The surface this nanobody covers is a patch of strands and adjoining loops on its target, a PilZ domain-containing protein from Nitrospirota. All structures and changes in binding described here come from computation, and none has been confirmed by measurement.

Target sequence: MHSRGRLIPDARLRQRPSEDTTVTEQRQHVRYQVEFPAIFAGAPSGVGIVYNLGMGGCKVVSDLPVKTGIRFTVHLQTPEQPIAITIQAATVQWTLKHEFGVEFHEMLEQERTRLGQFLATQANVVP

Starting nanobody: QVQLQESGGGLVQAGGSLRLSCAASGNIDSLYLMGWYRQAPGKEREFVAAISWAGSTAYADSVKGRFTISRDNAKNTVYLQMNSLKPEDTAVYYCASGGPRYWGQGTQVTVSS

Backbone model:
């Protein structure tokens, strides 16, 4: 299948759920190329630029001195929207120099809906 | 395409207070997240406080309980109320926006013992 390679989903990023996990999702969330600021409120607290955003997490560029396992609240200040999208709890999953990745753990249902709506407007999927 | 102008710095004795102001103009998307940073001589610039458009805040541990960031969205102005000042707070304070992407010129705060 060679037509329009950018439109073909990467099958290796999809996992079939087992029969016992139909109520829980085990597959990776699609990530989109984004660039906007966010507040990280916790210990430590600071600001960073969000990249590679999906329903389950994002990549951040920041001088915030974090280690794997640190938890914070995240306020995503997305473009064109004055009210930030709040992730009630997120944890640092990895760090590399001035970058770190976070996983989203707690999100009110309205915030989940707002995040999904924002992502639906994004065109550029991250492989 | 953002202009940030700080004011309110000066010389103050330890234990005193100052209020910094930052008047902002330009692309409103770049003004939704605003903050304060500081740089002491010979040190790297460090985060002090940030505020979102809706009023969510974050503070460096070194200033929690002493500094308060606030904003007036009608005036596009951000404030930093600094109480219980210490000589260690001596620095040039910069207003910043966009995560940060834009910076003001800075205002000197000097805390004497």
């Amino acid at each position: 299948m060679h037509s329009r390679g950018r439109l073909i989903p990467d099958a290796r990023l999809r996992q079939r759920p087992s029969e016992d996990t139909t109520v829980t999702e085990q597959r990776q969330h699609v990530r989109y190329q984004v660039e906007f600021p966010a507040i990280f409120a916790g210990a430590p607290s600071g600001v960073g630029i969000v990249y590679n955003l999906g329903m389950g997490g994002c990549k951040v560029v920041s001088d915030l001195p974090v280690k794997t396992g640190i938890r914070f609240t995240v306020h995503l200040q997305t473009p064109e929207q004055p009210i930030a999208i709040t992730i009630q709890a997120a944890t640092v999953q990895w760090t590399l120099k001035h970058e770190f990745g976070v996983e989203f753990h707690e999100m009110l249902e309205q915030e989940r809906t707002r995040l999904g709506q924002f992502l639906a407007t994004q065109a550029n999927v991250v492989p | 395409q953002v202009q940030l102008q700080e004011s309110g710095g000066g010389l103050v004795q330890a234990g005193g207070s100052l209020r910094l102001s930052c008047a902002a103009s330009g692309n409103i998307d770049s003004l939704y997240l605003m903050g304060w940073y500081r740089q002491a001589p010979g040190k790297e610039r460090e985060f002090v406080a940030a505020i979102s458009w809706a009023g969510s805040t974050a503070y460096a541990d070194s200033v929690k309980g002493r500094f308060t960031i606030s904003r007036d969205n009608a005036k596009n102005t951000v404030y930093l109320q600094m109480n219980s000042l210490k000589p260690e707070d001596t620095a040039v304070y910069y207003c910043a926006s966009g995560g940060p992407r834009y910076w003001g010129q800075g205002t000197q705060v000097t805390v004497s013992s």

Numbering runs sequentially along each chain, without an antibody scheme. At the start, the binder's Leu33, Phe47 and Ala50 cover a largely nonpolar strand surface around the target's Pro37, Ile39 and Val47. Its Asp29, Tyr32 and Trp53 meet the target loop from Gln77 to Pro82. Mutations are always in the binder, and the residues they touch are the target's.

## Trial 1: Y32S and Y59D

Y32S replaces a CDR1 tyrosine lying against the target's Gln77, Gln81 and Pro82, and Y59D a CDR2 tyrosine grazing Ser45. The pair is predicted to be beneficial and is carried forward.

Ser32 keeps only Gln77, but backbone hydrogen bonds appear from the binder's Asp59 to Ser45 and its Trp53 to Gln77. These may outweigh the lost packing, though neither mutation can be credited alone.

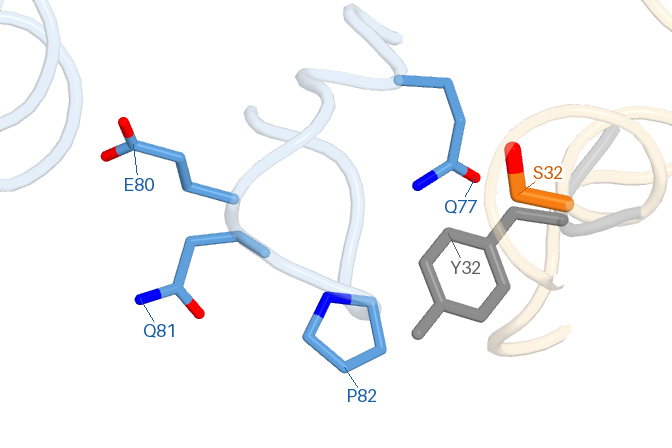
Y32S near Gln77, Gln81 and Pro82, with the old side chain gray, the new one orange and target residues blue. Each close-up shows one of several predicted models, with close polar atoms joined by dashes; some don't hold up in repeat predictions, and the text doesn't count them.

## Trial 2: L33A, D59Y and G99T

L33A shortens a CDR1 leucine covering the target's Pro37, Ala38, Ile39 and Val47. D59Y restores tyrosine where the backbone bonds to Ser45, and G99T alters a CDR3 glycine skimming Pro37 and Val47 to Ile49. The variant is a far poorer predicted binder.

It cannot be placed confidently on the target. Lost nonpolar packing at 33 or crowding at 99 could be responsible.

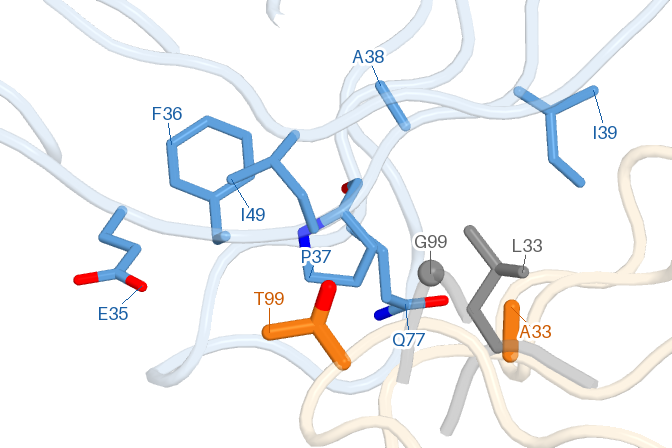
L33A and G99T near Pro37, Ile39 and Ile49, overlaid on the earlier pose.

## Trial 3: D29E and A50L

D29E lengthens a CDR1 acid resting on the target's Pro79, while A50L enlarges a CDR2 alanine against Ile39. Together they are predicted to be strongly deleterious.

No reliable pose emerges. Leucine suits Ile39 chemically but may not fit where a methyl group already makes contact. The glutamate could also contribute.

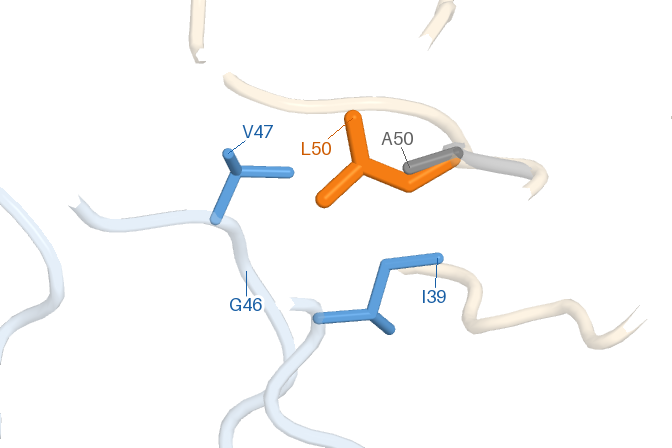
A50L near Ile39 and Val47, overlaid on the earlier pose.

## Trial 4: S56N

In CDR2, S56N replaces a serine touching the target's His75. The result is a better predicted binder and becomes the best design so far.

Asn56 lies against the same histidine, so the contacts do not explain the gain. A longer polar side chain may simply meet the ring more closely.

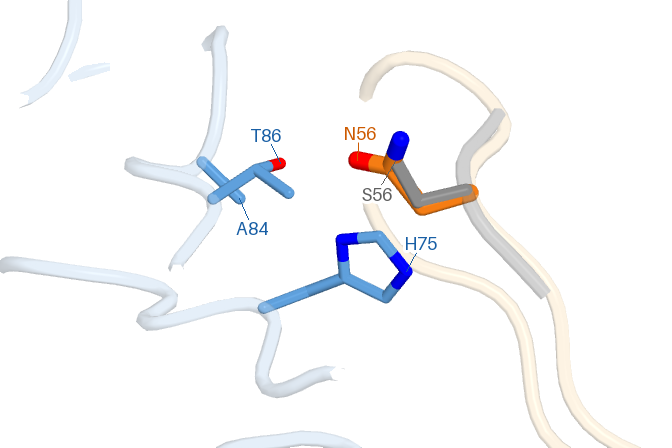
S56N beside His75, Ala84 and Thr86.

## Trial 5: L33V, A50P and P100D

L33V shortens the leucine over the target's Pro37 to Ile39 and Val47, A50P replaces the alanine against Ile39, and P100D changes a CDR3 proline brushing Val47. Predicted binding is much poorer.

Val33 gives up Ala38 and Val47 while gaining Gln77, Pro50 adds Val47, and Asp100 finds no lasting partner. The binder's Trp53 loses its backbone bond to Gln77. Proline may distort CDR2, and an acid seems ill suited to this nonpolar patch.

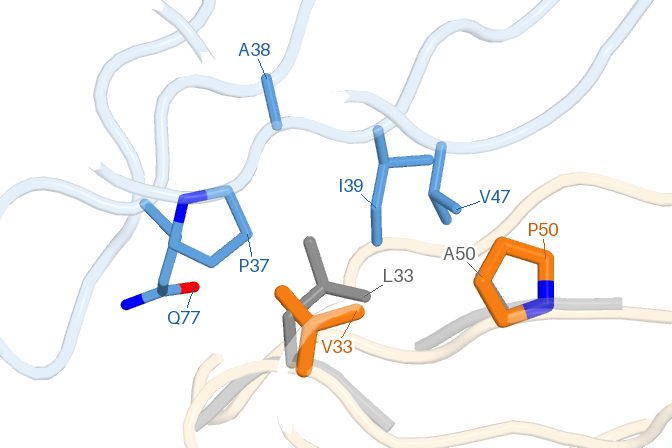
L33V and A50P near Pro37, Ile39 and Val47.

## Trial 6: G98F and G99E

G98F and G99E add side chains to CDR3 glycines that lightly touch the target's Pro37 and Ile49, with Gly99 also near Val47 and Gly48. The prediction is strongly deleterious.

The model finds no dependable arrangement. Glutamate may bring both bulk and charge too close to the nonpolar strands, although the phenylalanine's part cannot be separated.

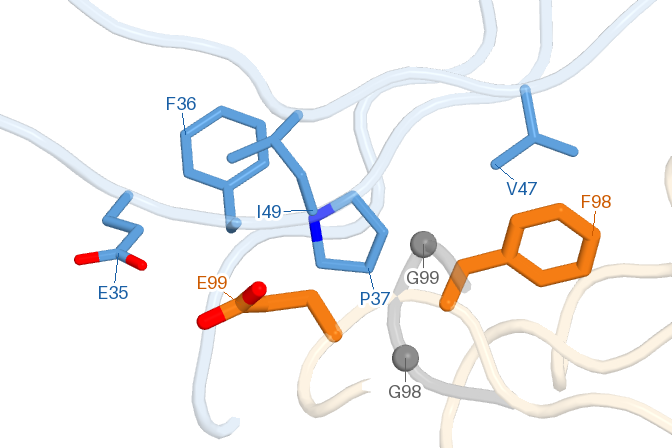
G98F and G99E near Pro37, Val47 and Ile49, overlaid on the earlier pose.

## Trial 7: A58W, G99M and P100R

A58W replaces a CDR2 alanine against the target's Ala41. G99M and P100R change the glycine and proline that skim Val47. This combination is a much poorer predicted binder.

Its position on the target is uncertain. Every new side chain is larger, so crowding is a plausible cause.

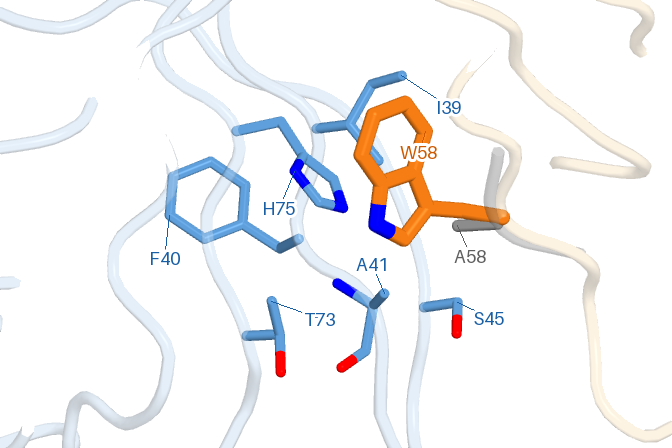
A58W near Phe40, Ala41 and Ser45, overlaid on the earlier pose.

## Trial 8: L33M, D59S and G99D

L33M swaps the leucine over the target's Pro37 to Ile39 and Val47, D59S the aspartate whose backbone bonds to Ser45, and G99D the glycine near Val47. The set is predicted to be highly deleterious.

The nanobody adopts a different pose. Met33 keeps Pro37, Ile39 and Val47, Ser59 grazes Ile49, and Asp99 meets Ala84, hydrogen-bonding to its backbone. The move suggests that the original site accommodates an aspartate at 99 poorly.

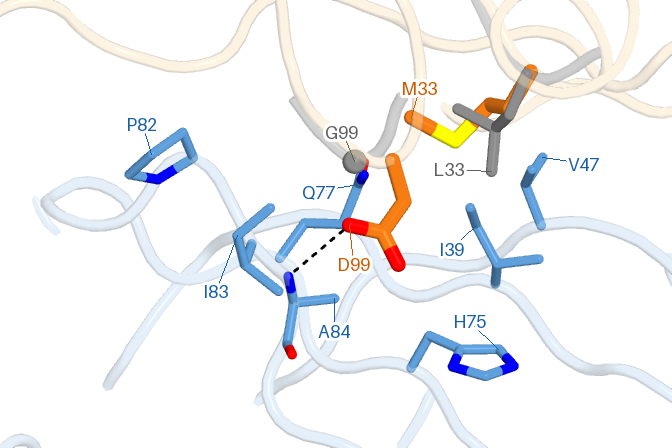
L33M and G99D near Ile39, Val47 and Ala84, with the old binder overlaid on the new pose.

## Trial 9: S32V, S52A and P100V

S32V replaces the serine against the target's Gln77, S52A a CDR2 serine just reaching Ile39 and Gln77, and P100V the proline brushing Val47. These mutations make a poorer predicted binder.

Val32 and Ala52 keep similar contacts, Val100 has no stable one, and the binder's Asp29 leaves Pro79. Losing proline's rigidity or the hydroxyls near Gln77 might account for the decline.

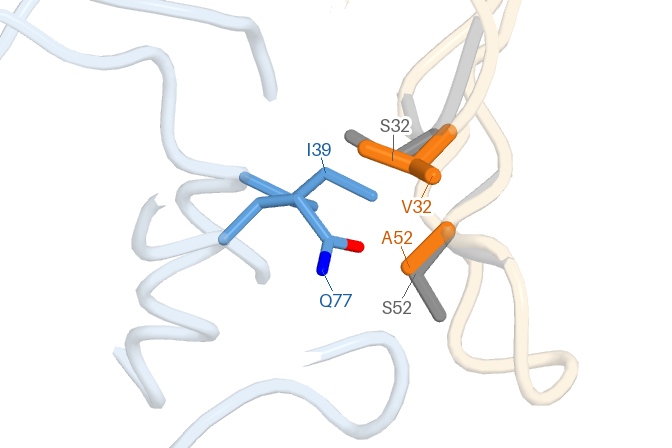
S32V and S52A near Ile39 and Gln77, with the old binder overlaid on the new pose.

## Trial 10: S32Y, S52N and G98R

S32Y returns tyrosine to the position against the target's Gln77. S52N extends the serine grazing Ile39 and Gln77, and G98R replaces the glycine near Pro37 and Ile49. The combination is predicted to be beneficial, and all three are kept.

Tyr32 again spans Gln77, Gln81 and Pro82. Asn52 rests on Ile39 and hydrogen-bonds to Gln77, while Arg98 lies along Pro37 and bonds to the backbone of Glu35. Elsewhere, the binder's Ala58 gains Ser45 and Gly46 and its Pro100 gains Ile49, while its Phe47 loses Ser45, Ala50 loosens from Ile39, and Trp53 loses its backbone bond. Broader packing with added hydrogen bonds probably helps, but the credit cannot be divided.

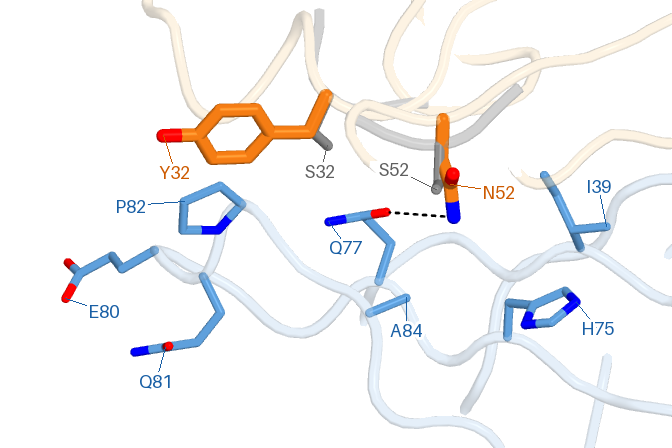
S32Y and S52N near Ile39, Gln77, Gln81 and Pro82.

## Trial 11: A54V

A54V enlarges a CDR2 alanine at the fringe of the target's Pro82 and Ile83. It is predicted to be neutral and is not kept.

Val54 settles against Ile83, but the binder's Asn52 loses its hydrogen bond to Gln77. The two effects may cancel.

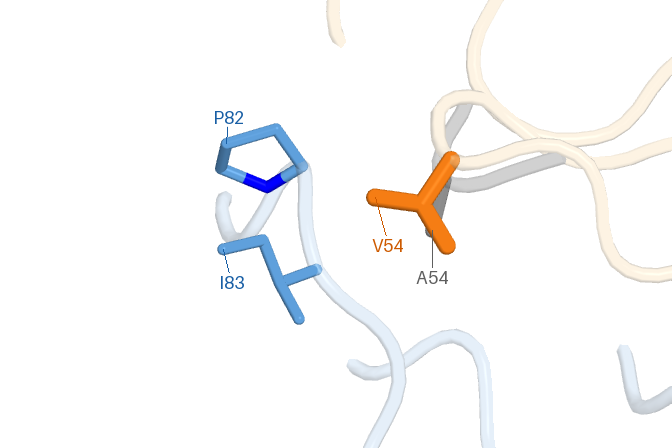
A54V beside Pro82 and Ile83.

## Trial 12: A58Y, D59L and G99Y

A58Y replaces the alanine now against the target's Ser45 and Gly46, D59L the aspartate now only grazing Ser45, and G99Y the glycine skimming Pro37 and Val47. A far poorer predicted binder results.

No trustworthy complex is obtained. Aromatic rings may be too large where such small residues approach the target.

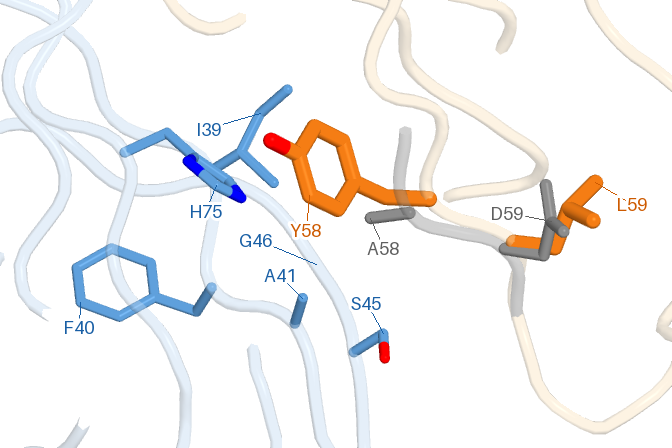
A58Y and D59L near Ala41, Ser45 and Gly46, overlaid on the earlier pose.

## Trial 13: L33I, A50I and D59Q

L33I reshapes the leucine touching the target's Pro37 to Ile39 and Gln77. A50I enlarges the alanine near Ile39 and Val47, and D59Q replaces the aspartate grazing Ser45. Their predicted effect is deleterious.

Ile50 meets Ile39 and Val47 more fully and Gln59 still grazes Ser45, but Ile33 loses Ala38. The binder's Tyr32 leaves Gln77, its Arg98 loses the bond to Glu35, and its Asp29 shifts from Pro79 to Glu80. Reshaping the centre may displace the edges.

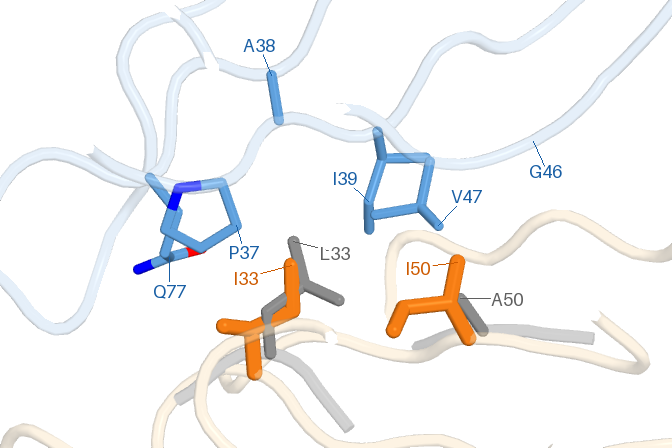
L33I and A50I near Ala38, Ile39 and Val47.

## Trial 14: N56Q

N56Q lengthens the asparagine that, in the best design so far, both touches and hydrogen-bonds to the target's His75. The mutation is neutral in the prediction, so asparagine stays.

Gln56 preserves both interactions, although the binder's Asn52 loses its bond to Gln77. Either amide appears to suit the histidine.

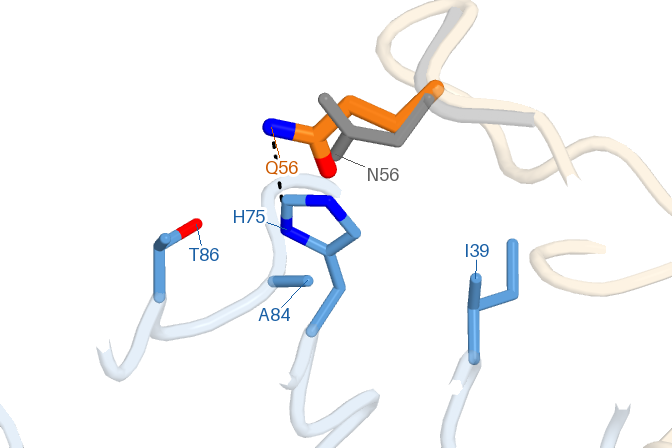
N56Q near His75, Ala84 and Thr86.

## Trial 15: A58Y, G99A and P100L

A58Y replaces the alanine against the target's Ser45 and Gly46, G99A adds a methyl group near Pro37 and Val47, and P100L replaces the proline on Ile49. The three are predicted to be strongly deleterious.

The binding mode is unresolved. Tyrosine may crowd the surface, or CDR3 may depend on the backbone shape that glycine and proline allow.

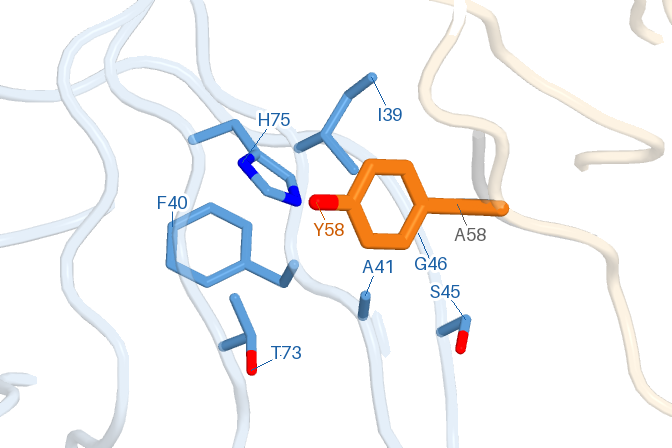
A58Y near Ala41, Ser45 and Gly46, overlaid on the earlier pose.

## Trial 16: D29K and A58N

D29K reverses the charge of the aspartate that touches the target's Pro79 and hydrogen-bonds to the backbone of Glu80. A58N replaces the alanine against Ser45 and Gly46. This pair gives a much poorer predicted binder.

Asn58 touches Ile39 and Ser45 and hydrogen-bonds to Ser45 and the backbones of Phe40 and Gly46. However, Lys29 only skims Pro79, without the Glu80 bond, and the binder's Asn52 loses its bond to Gln77. The new bonds may not repay these losses or the cost of burying an amide.

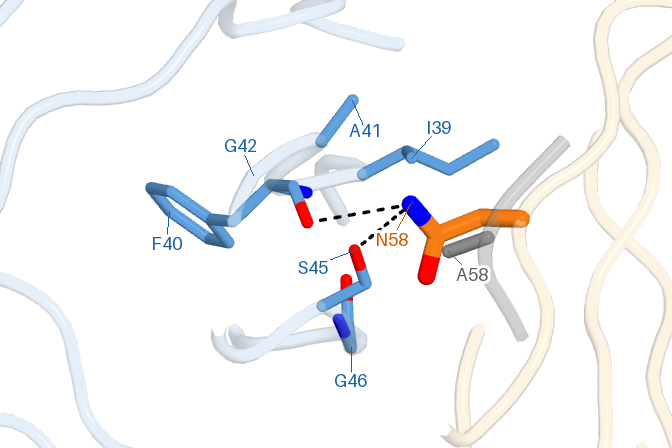
A58N near Phe40, Ser45 and Gly46.

## Trial 17: N52T

N52T replaces the asparagine that rests on the target's Ile39 and hydrogen-bonds to Gln77. Predicted binding is about unchanged, and the mutation is set aside.

Thr52 touches Ile39 and Ala84 but lacks the hydrogen bond. The binder's Trp53 regains its backbone bond to Gln77, its Phe47 regains Ser45 and its Ala50 regains Ile39, while its Ala58 leaves Ser45 and Gly46. The two arrangements seem to be a fair exchange.

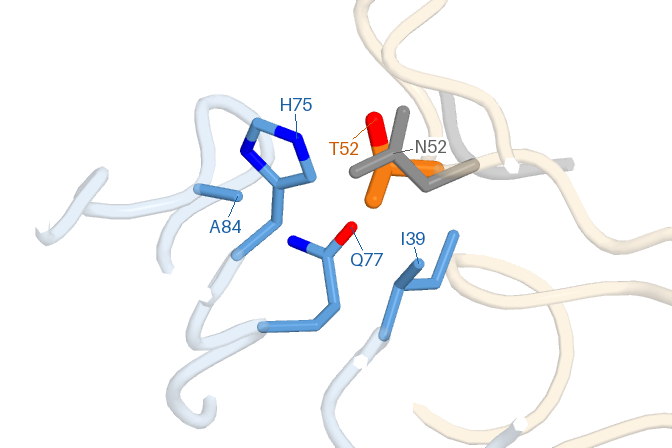
N52T near Ile39, Gln77 and Ala84.

## Trial 18: Y32E, W53Y and R98I

Y32E replaces the tyrosine across the target's Gln77, Gln81 and Pro82, and W53Y the CDR2 tryptophan on Pro82. R98I replaces the arginine that touches Pro37 and bonds to Glu35's backbone. The variant is a far poorer predicted binder.

It has no convincing pose. Likely costs include less aromatic surface against Pro82, an acid near Glu80, and isoleucine's lack of a side-chain hydrogen-bond donor.

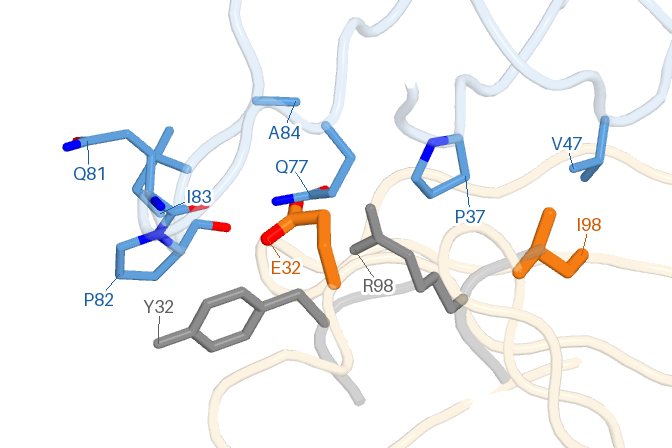
Y32E and R98I near Pro37, Gln77 and Pro82, overlaid on the earlier pose.

## Trial 19: Y32I, N56I and D59N

Y32I replaces the tyrosine on the target's Gln77, Gln81 and Pro82, N56I the asparagine bonded to His75, and D59N the aspartate grazing Ser45. These mutations are predicted to be deleterious.

Ile32 loses Gln81, Ile56 touches His75 without a hydrogen bond, and Asn59 still grazes Ser45. The binder's Leu33 loses Ala38, while its Asn52 gains packing against Gln77. Nonpolar side chains may serve the polar Gln81 and His75 less well.

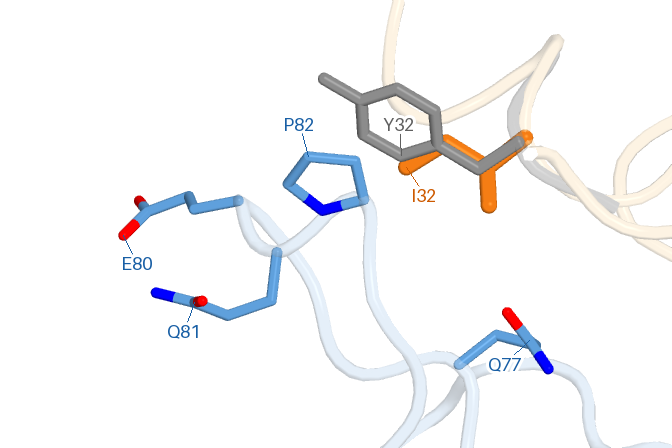
Y32I near Gln77, Gln81 and Pro82.

## What the target wants

The best design overall comes from trial 10. It differs from the start by S52N, S56N, Y59D and G98R, and is a far better predicted binder, with a confidently modelled interface.

Final sequence: QVQLQESGGGLVQAGGSLRLSCAASGNIDSLYLMGWYRQAPGKEREFVAAINWAGNTADADSVKGRFTISRDNAKNTVYLQMNSLKPEDTAVYYCASRGPRYWGQGTQVTVSS

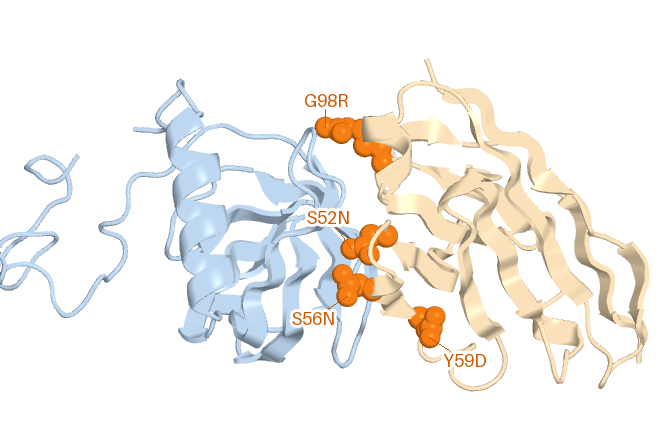
The whole final complex, with the target pale blue, the binder pale orange and side chains that differ from the start as orange spheres.

The predictions favor a nonpolar centre, with the binder's Leu33 over the target's Pro37 to Ile39, its Phe47 on Gly46 and Val47, and its Pro100 on Ile49. Along the target's loop, they favor aromatic Tyr32 and Trp53 against Pro82, with Asp29 bonding to Glu80's backbone, although serine at 32 also appears in an improved design.

Around this centre they favor polar side chains. An amide at binder position 56 faces His75, and asparagine there is the only gain traced to a single mutation. Asparagine or threonine suits 52 beside Ile39, and arginine at 98 reaches Glu35's backbone. Asp59 is retained, though its own contribution is unclear.

The predictions argue against replacing the binder's Leu33 or Pro100, or enlarging its Ala50, Ala58 or Gly99. Every such variant fares worse, but each carries other mutations too, so these cautions remain inferences. Where the binder lies close to the target, small residues appear the safer choice.